The binder covers a surface of a YbgC/FadM family acyl-CoA thioesterase from Gammaproteobacteria that centres on an exposed β-strand. Nonpolar and charged side chains mingle along this strand, with loops on one side and a helix on the other. The 87-residue minibinder lays its second and third helices across them.

Target sequence: MTEHHAEVVLTVSFHDCDPMGVVWHGNYFRFFEVAREALLRSINYSYGEMAASGYVWPVVDTRVKYRQPLRCEETIRVSARITEYENRLRIDYEVRNAAGQIATKAHTLQVAVEQESQALCFVSPDILLERLGVKGC

Starting binder: DNYYIEKMRERFAEFKYAAENGDVEEAKEIFSDFIFFYSDVNQIYSDEFSSGRLDFEEYDEEIDEMSELSDEFFRAAMKFFKKAAKR

This is the structural model for those sequences.
């Protein structure tokens, strides 16, 4: 259906790692955020555009499965792909190590909330669907 | 058991009761409160893992349980609200 995805190339820094040179699990969330921002920019619906449309999109679930560690100075590839959008925004992530192996898989779920009323949207706002190209303007 | 999981189960049970009684507005309120609560829980764990105060490997099962419960609740809510919208 839709092929909305993005991939970013990152070099793991010293600040991402524990004293043994392995990436702290909490720092993977930063990798996901970079990829998510690239994805949302590609559909012209990044965080600034979300707010301008009258919605906030809190993250309401994050799941991560760590398969292989990442090391300091390693070049990694982080992909983000929208896999659900009708009632929530689901983004699936893959982190590939320098050898091209999938080291980590994850997903986030976001739900739209109207800024003014603070009402939860049970159906994603039309603006998301328009930016994804699955609904005409 | 885990305090957050217990609270999530309580909210889900409250939702099911409201839904069984056809109380759409009550069910919406309960589901909305649950979503905001769980969003806060996600932020708490994210902060704790990023700081190194908690080890993710020690909490992986509880996080999986919360995520599965949230998904179950979310899907039940969407099914109920879709049905209620058809009148």

All structures and binding effects described here are inferred by computation rather than observed. Each variant is built on the best design so far, called the parent.

## Variant 1: Y38N+S39K

On binder helix 2, Y38 rests on target V60 and D61 and hydrogen-bonds to D61, while S39 touches target V60 and bonds to the V59 backbone. Assessed with Y38N+S39K, the binder is predicted to far outperform the starting design, and it becomes the parent.

N38 keeps the V60 contact, and K39 lies against target P58. Nearby, binder N42 trades its bond to the V60 backbone for packing on V60 and a further hydrogen bond to target T62. The helix may sit better on the strand, though neither substitution can be credited alone.

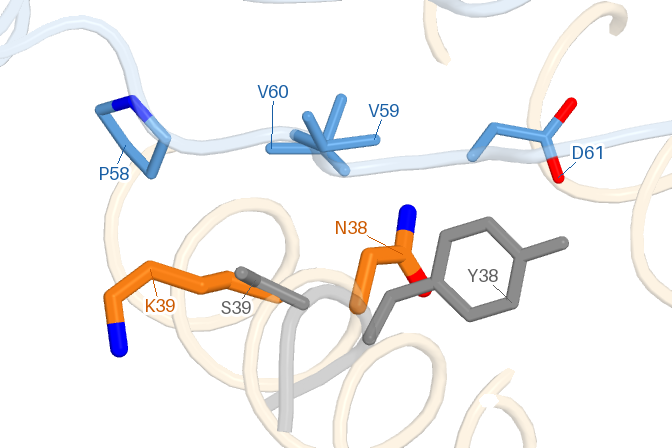
Y38N+S39K beside target P58, V59, V60 and D61, with old side chains in gray, new ones in orange and target residues in blue. Each close-up shows one of several predicted models, with close polar atoms joined by dashes; only those that persist from model to model count as bonds in the text.

## Variant 2: S67E

Binder S67, on helix 3, hydrogen-bonds to target D61. Given S67E, the variant is expected to fall far short of the parent in binding. The glutamate loses that bond and lies against target H107. Replacing a hydrogen-bond donor with a longer, negative side chain beside an aspartate probably turns attraction into repulsion.

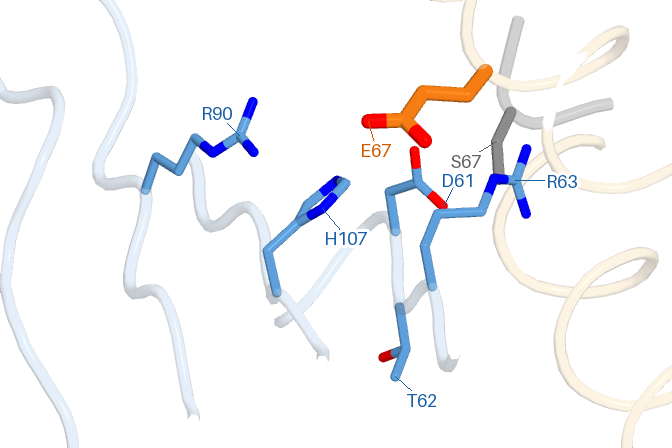
S67E with target D61, R63 and H107.

## Variant 3: A77K

Binder A77, on helix 3, has no lasting contact with the target. Relative to the parent, A77K is predicted to bind about the same, and it is not kept. The lysine touches target F122 and bonds to its backbone, while binder F74 exchanges target N87 for V111. The cost of ordering a flexible side chain may cancel the added contact.

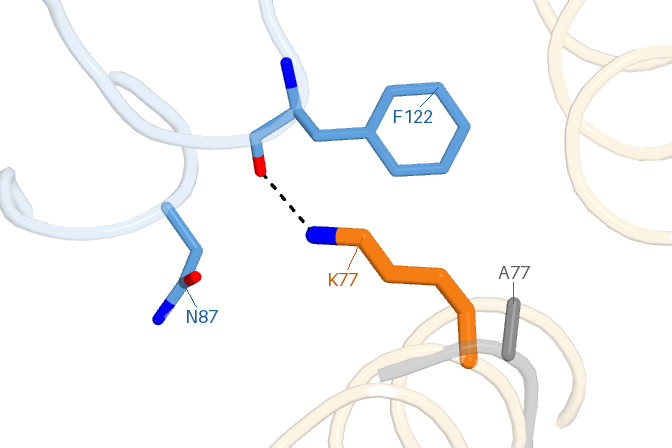
A77K near target N87 and F122.

## Variant 4: N42L+R75F

Binder N42 sits against target V60 and D61 and hydrogen-bonds to T62, while R75, on helix 3, lies near the like charge of target R88. Computationally, the binder carrying N42L+R75F binds much less favorably than the parent.

Leucine touches the strand from V59 to T62 without hydrogen bonds, F75 finds no stable partner, and binder S46 leaves target F29. Losing the bonds to T62 is a plausible cause, but the effects of the two substitutions cannot be separated.

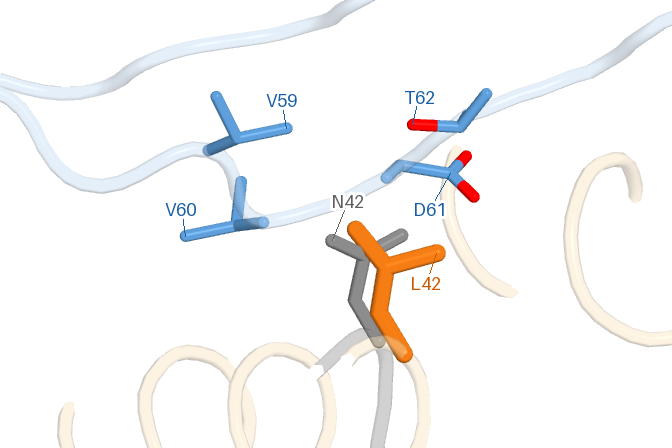
N42L against target V59, V60, D61 and T62.

## Variant 5: D60P+E68R

On binder helix 3, D60 grazes target V64 and E68 makes no consistent contact. As for D60P+E68R, the binder ends up with about the same predicted binding, so the parent stays. Neither new residue engages the target, although binder I35 gains contact with target V111. Proline usually strains a helix, yet this pair shows no net penalty.

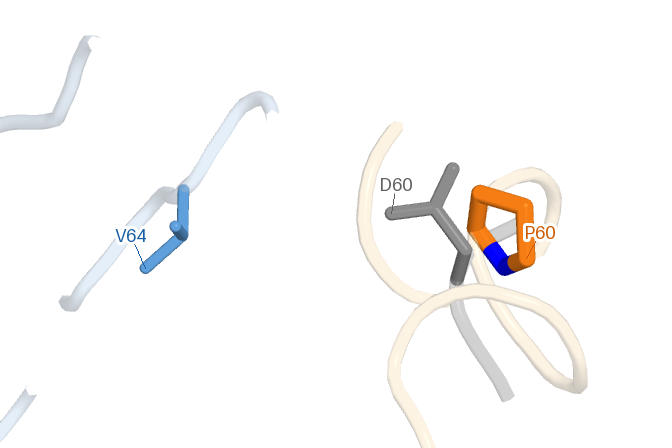
D60P near target V64.

## Variant 6: F31L

Binder F31, on helix 2, lies across target loop residues L120 and F122. With F31L, the modelled binder underperforms the parent by a wide margin. Leucine retains only F122, and the pose shifts: binder F49 and Y59 reach target Y66, but F36 leaves target V113 and N42 loses a bond to target T62. A broad ring at position 31 may help hold the whole helix in register.

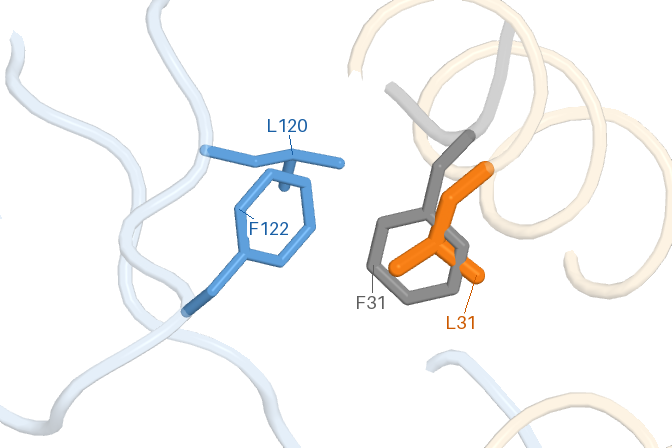
F31L beside target L120 and F122.

## Variant 7: F74Q

Binder F74, on helix 3, rests against target loop residues N87 and R88. Given F74Q, binding is expected to fall short of the parent's. Glutamine hydrogen-bonds to R88, and binder R75 comes near the like charge of target R90. The new bond apparently does not repay the lost ring, since even polar residues offer surfaces for packing.

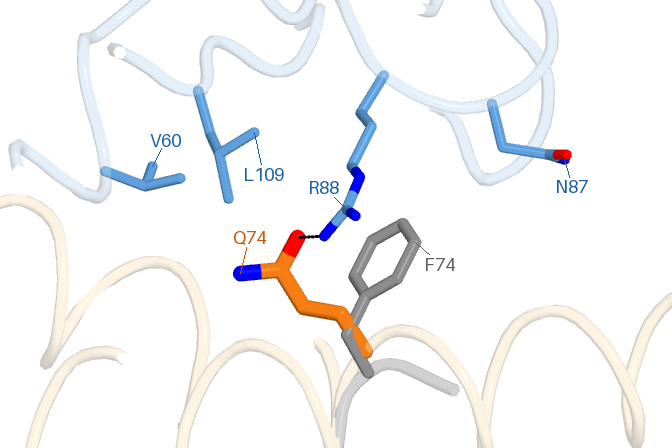
F74Q among target V60, N87, R88 and L109.

## Variant 8: S32W

Binder S32, on helix 2, touches target L120. Relative to the parent, S32W is predicted to bind worse. Tryptophan reaches both V113 and L120 of the target, but the pose shifts, and binder K28, I35 and F36 lose target F122, L120 and V113, respectively. The large ring seems to gain its contact at its neighbors' expense.

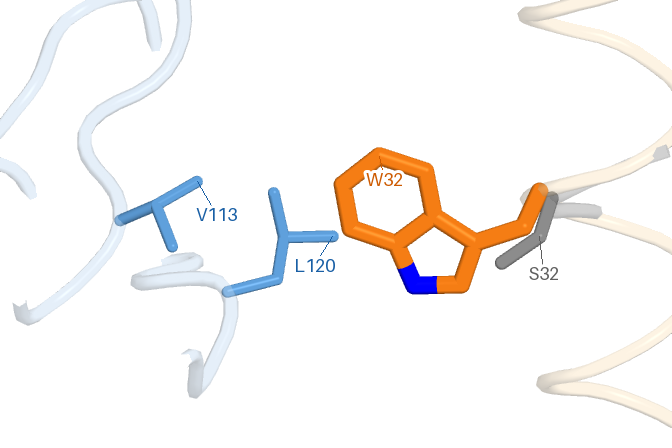
S32W with target V113 and L120, the old binder overlaid on the new pose.

## Variant 9: F31Y

F31Y adds a hydroxyl to the binder ring that spans target L120 and F122. In the computation, this variant binds more favorably than the parent and replaces it. Tyrosine keeps both partners, consistent with a preference for an aromatic ring here. The contacts do not explain the hydroxyl's advantage.

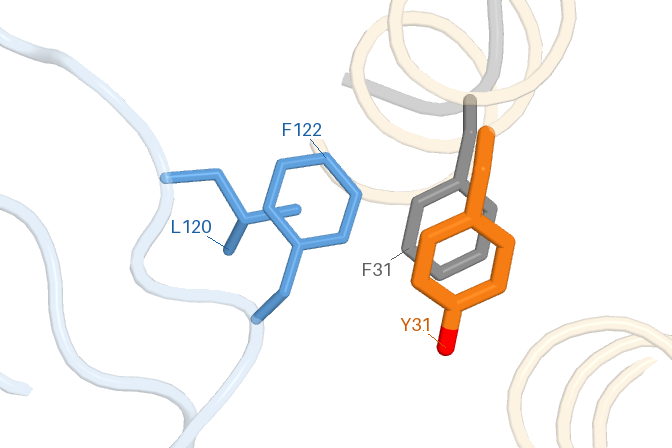
F31Y beside target L120 and F122.

## Variant 10: E48M

Binder E48, on helix 2, has no regular partner on the target. With E48M, the binder ends up predicted to bind about as well as before, and the substitution is set aside. Methionine also stays clear of the target, which probably explains the indifference, although binder D60 gains a backbone hydrogen bond to target R63.

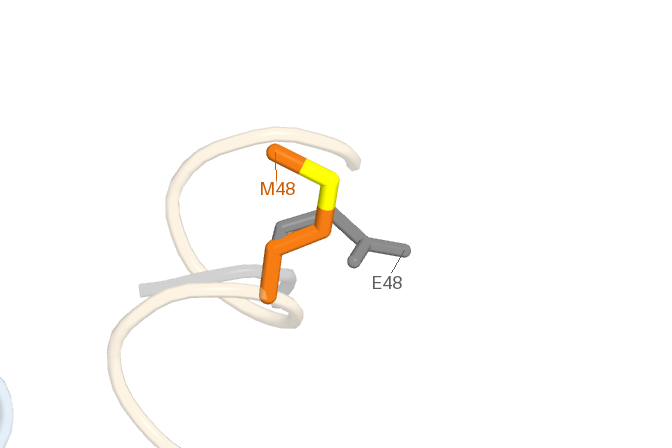
E48M, with no target residue close enough to be drawn.

## Variant 11: K28R+I63E

Binder K28, on helix 2, leans on target F122, and I63, on helix 3, just brushes target T62. Assessed together, K28R+I63E leave the binder far below the parent in predicted binding. Arginine loses the F122 contact, while glutamate meets target R63 but also approaches the negative D61. Lost packing, charge repulsion or both could be responsible.

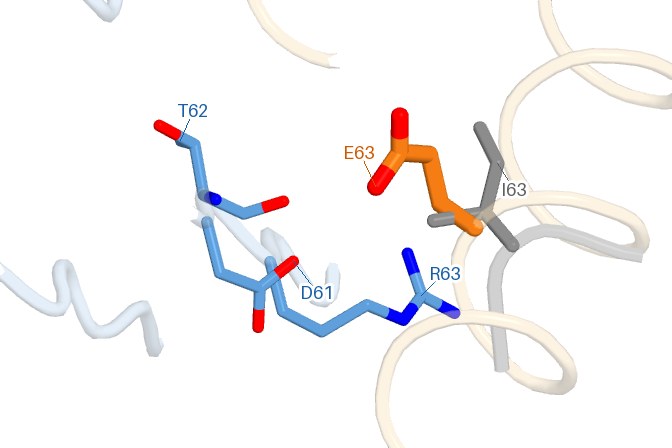
I63E near target D61, T62 and R63.

## Variant 12: M78A

Binder M78, on helix 3, lies against target N87. Given M78A, the variant is expected to bind far more weakly than the parent. Alanine makes no lasting contact, and the salt bridge between binder D60 and target K65 also disappears. Methionine's length probably fills space beside the loop that a methyl group leaves empty.

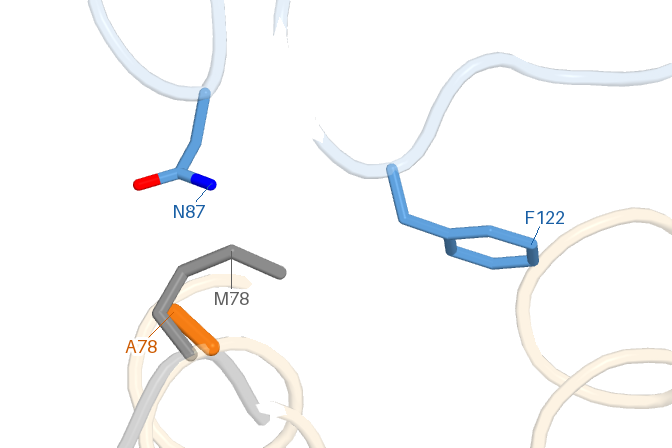
M78A near target N87 and F122.

## Variant 13: Y31F+S67T

Binder Y31 covers target L120 and F122, while S67 bonds to target D61 and touches R63. Relative to the parent, Y31F+S67T is predicted to bind far worse. The binder adopts a different pose, in which F31 keeps only L120 and T67 merely skims target R63 and H107.

Y31F undoes an earlier gain, but the size of the loss suggests that the branched threonine also fits poorly. No variant tests S67T alone.

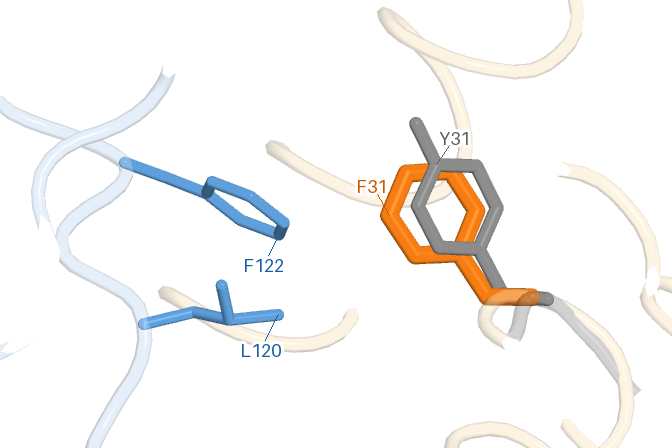
Y31F with target L120 and F122, the old binder overlaid on the new pose.

## Variant 14: D64L

Binder D64, on helix 3, touches target R63 and forms salt bridges with R63 and K65. Computationally, the binder carrying D64L binds comparably to the parent, which is retained. Leucine still rests on R63, but both bridges vanish, as does that from binder D60 to K65. These ion pairs may yield little more than it costs to strip their water.

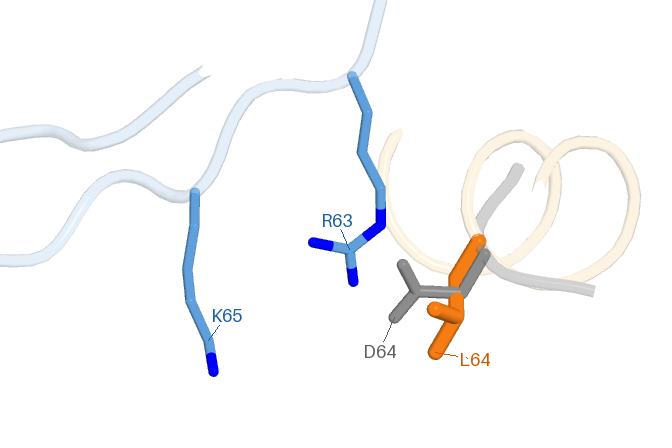
D64L beside target R63 and K65.

## Variant 15: S67N

S67N replaces the binder serine that bonds to target D61 and touches R63. The binder ends up with much the same predicted affinity, and the parent is unchanged. Asparagine stays against R63 and bonds to the target T62 backbone, while binder S70 takes up bonding to D61. A somewhat larger neutral residue seems acceptable when the strand remains hydrogen-bonded.

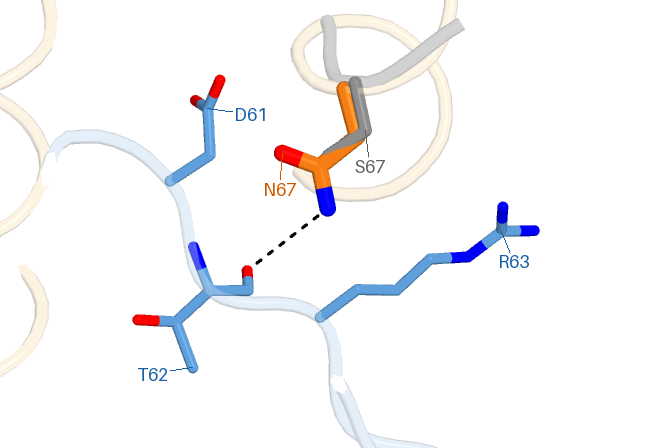
S67N with target D61, T62 and R63.

## Variant 16: F56L

Binder F56, on helix 3, contacts target Y66. Assessed with F56L, the modelled binder performs like the parent, and the substitution is not carried forward. Leucine touches both H25 and Y66 of the target, suggesting that an aliphatic side chain can supply as much useful packing here as the phenyl ring.

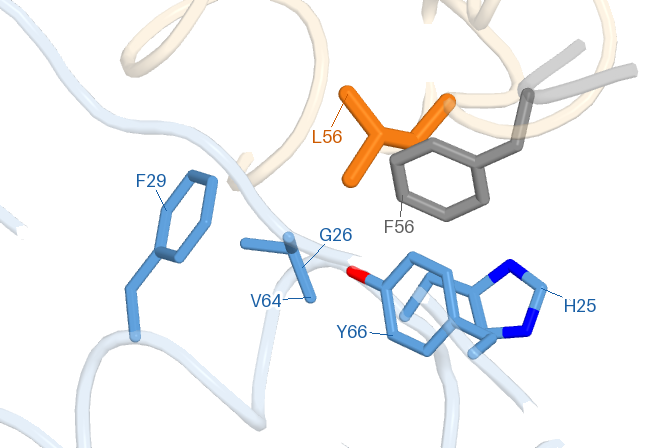
F56L among target H25, F29, V64 and Y66.

## Variant 17: F56Y

F56Y instead adds a hydroxyl to the binder ring resting on target Y66. Given this substitution, the variant is expected to surpass the parent in binding, and it becomes the new parent.

Tyrosine nestles against target F29, V64 and Y66 and hydrogen-bonds to R63 and the V64 backbone, although binder D60 loses its bridge to target K65. The hydroxyl probably anchors the ring to the strand in a way that neither phenylalanine nor leucine can match.

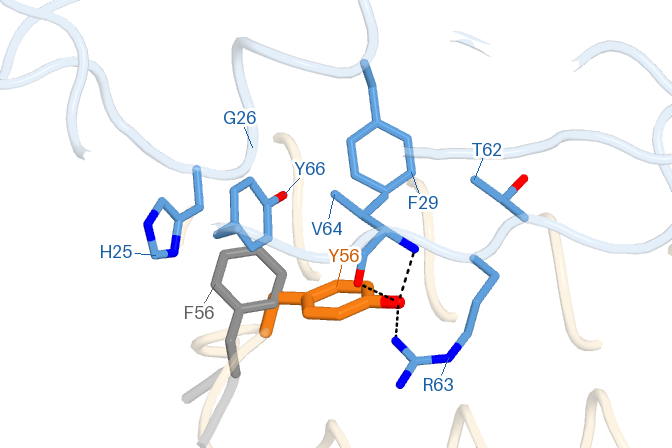
F56Y among target F29, R63, V64 and Y66.

## Variant 18: S50F

Binder S50, on helix 2, lightly touches G26 and F29 of the target helix. Relative to the parent, S50F is expected to bind worse. The ring spreads over target W24, H25, G26 and F29, and binder I35, N38 and K39 gain contacts with target V60. However, binder N42 loses its V60 packing and a bond to target T62, and S46 leaves F29. The added bulk may displace interactions worth more than those it brings.

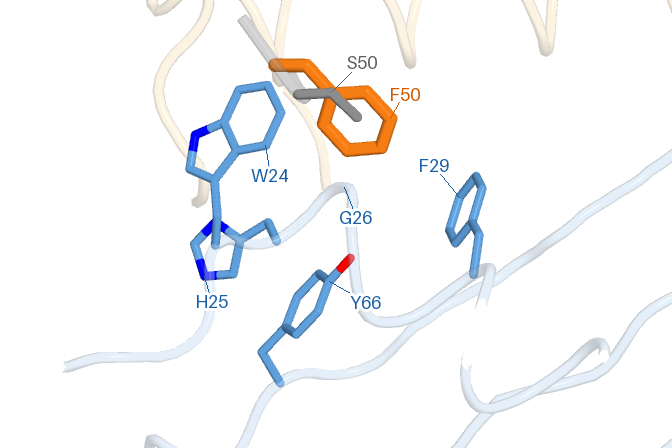
S50F with target W24, H25, G26 and F29, the old binder overlaid on the new pose.

## What the target asks of a binder

The best design is variant 17, which carries F31Y+Y38N+S39K+F56Y and is predicted to bind far better than the start.

Final binder: DNYYIEKMRERFAEFKYAAENGDVEEAKEIYSDFIFFNKDVNQIYSDEFSSGRLDYEEYDEEIDEMSELSDEFFRAAMKFFKKAAKR

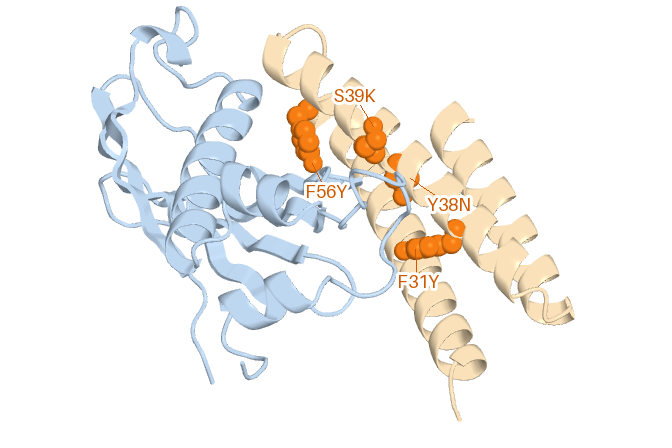
The final complex, with the target in pale blue, the binder in pale orange and the side chains of F31Y, Y38N, S39K and F56Y as orange spheres.

The predictions favor a binder that hydrogen-bonds to the central strand through neutral side chains and packs on either side of it. Along the strand, binder N42 bonds to target T62 and binder S67 to target D61, with asparagine an acceptable alternative at 67. Binder N38 and K39 are favored as a pair. Tyrosine is the best residue tried at both flanking anchors: position 31 over target L120 and F122, and position 56 among target F29, V64 and Y66. The target's N87 and R88 loop favors large nonpolar partners, supplied by binder F74 and M78.

The predictions argue against leucine at binder position 31, glutamine at 74, alanine at 78 and acidic side chains near target D61. They also disfavor large rings at 32 and 50, where new contacts displace existing ones. The substitutions tried at binder positions 48, 60, 64, 68 and 77 make little difference, even when they remove salt bridges. On this surface, an added contact appears most useful when it leaves the existing anchors seated.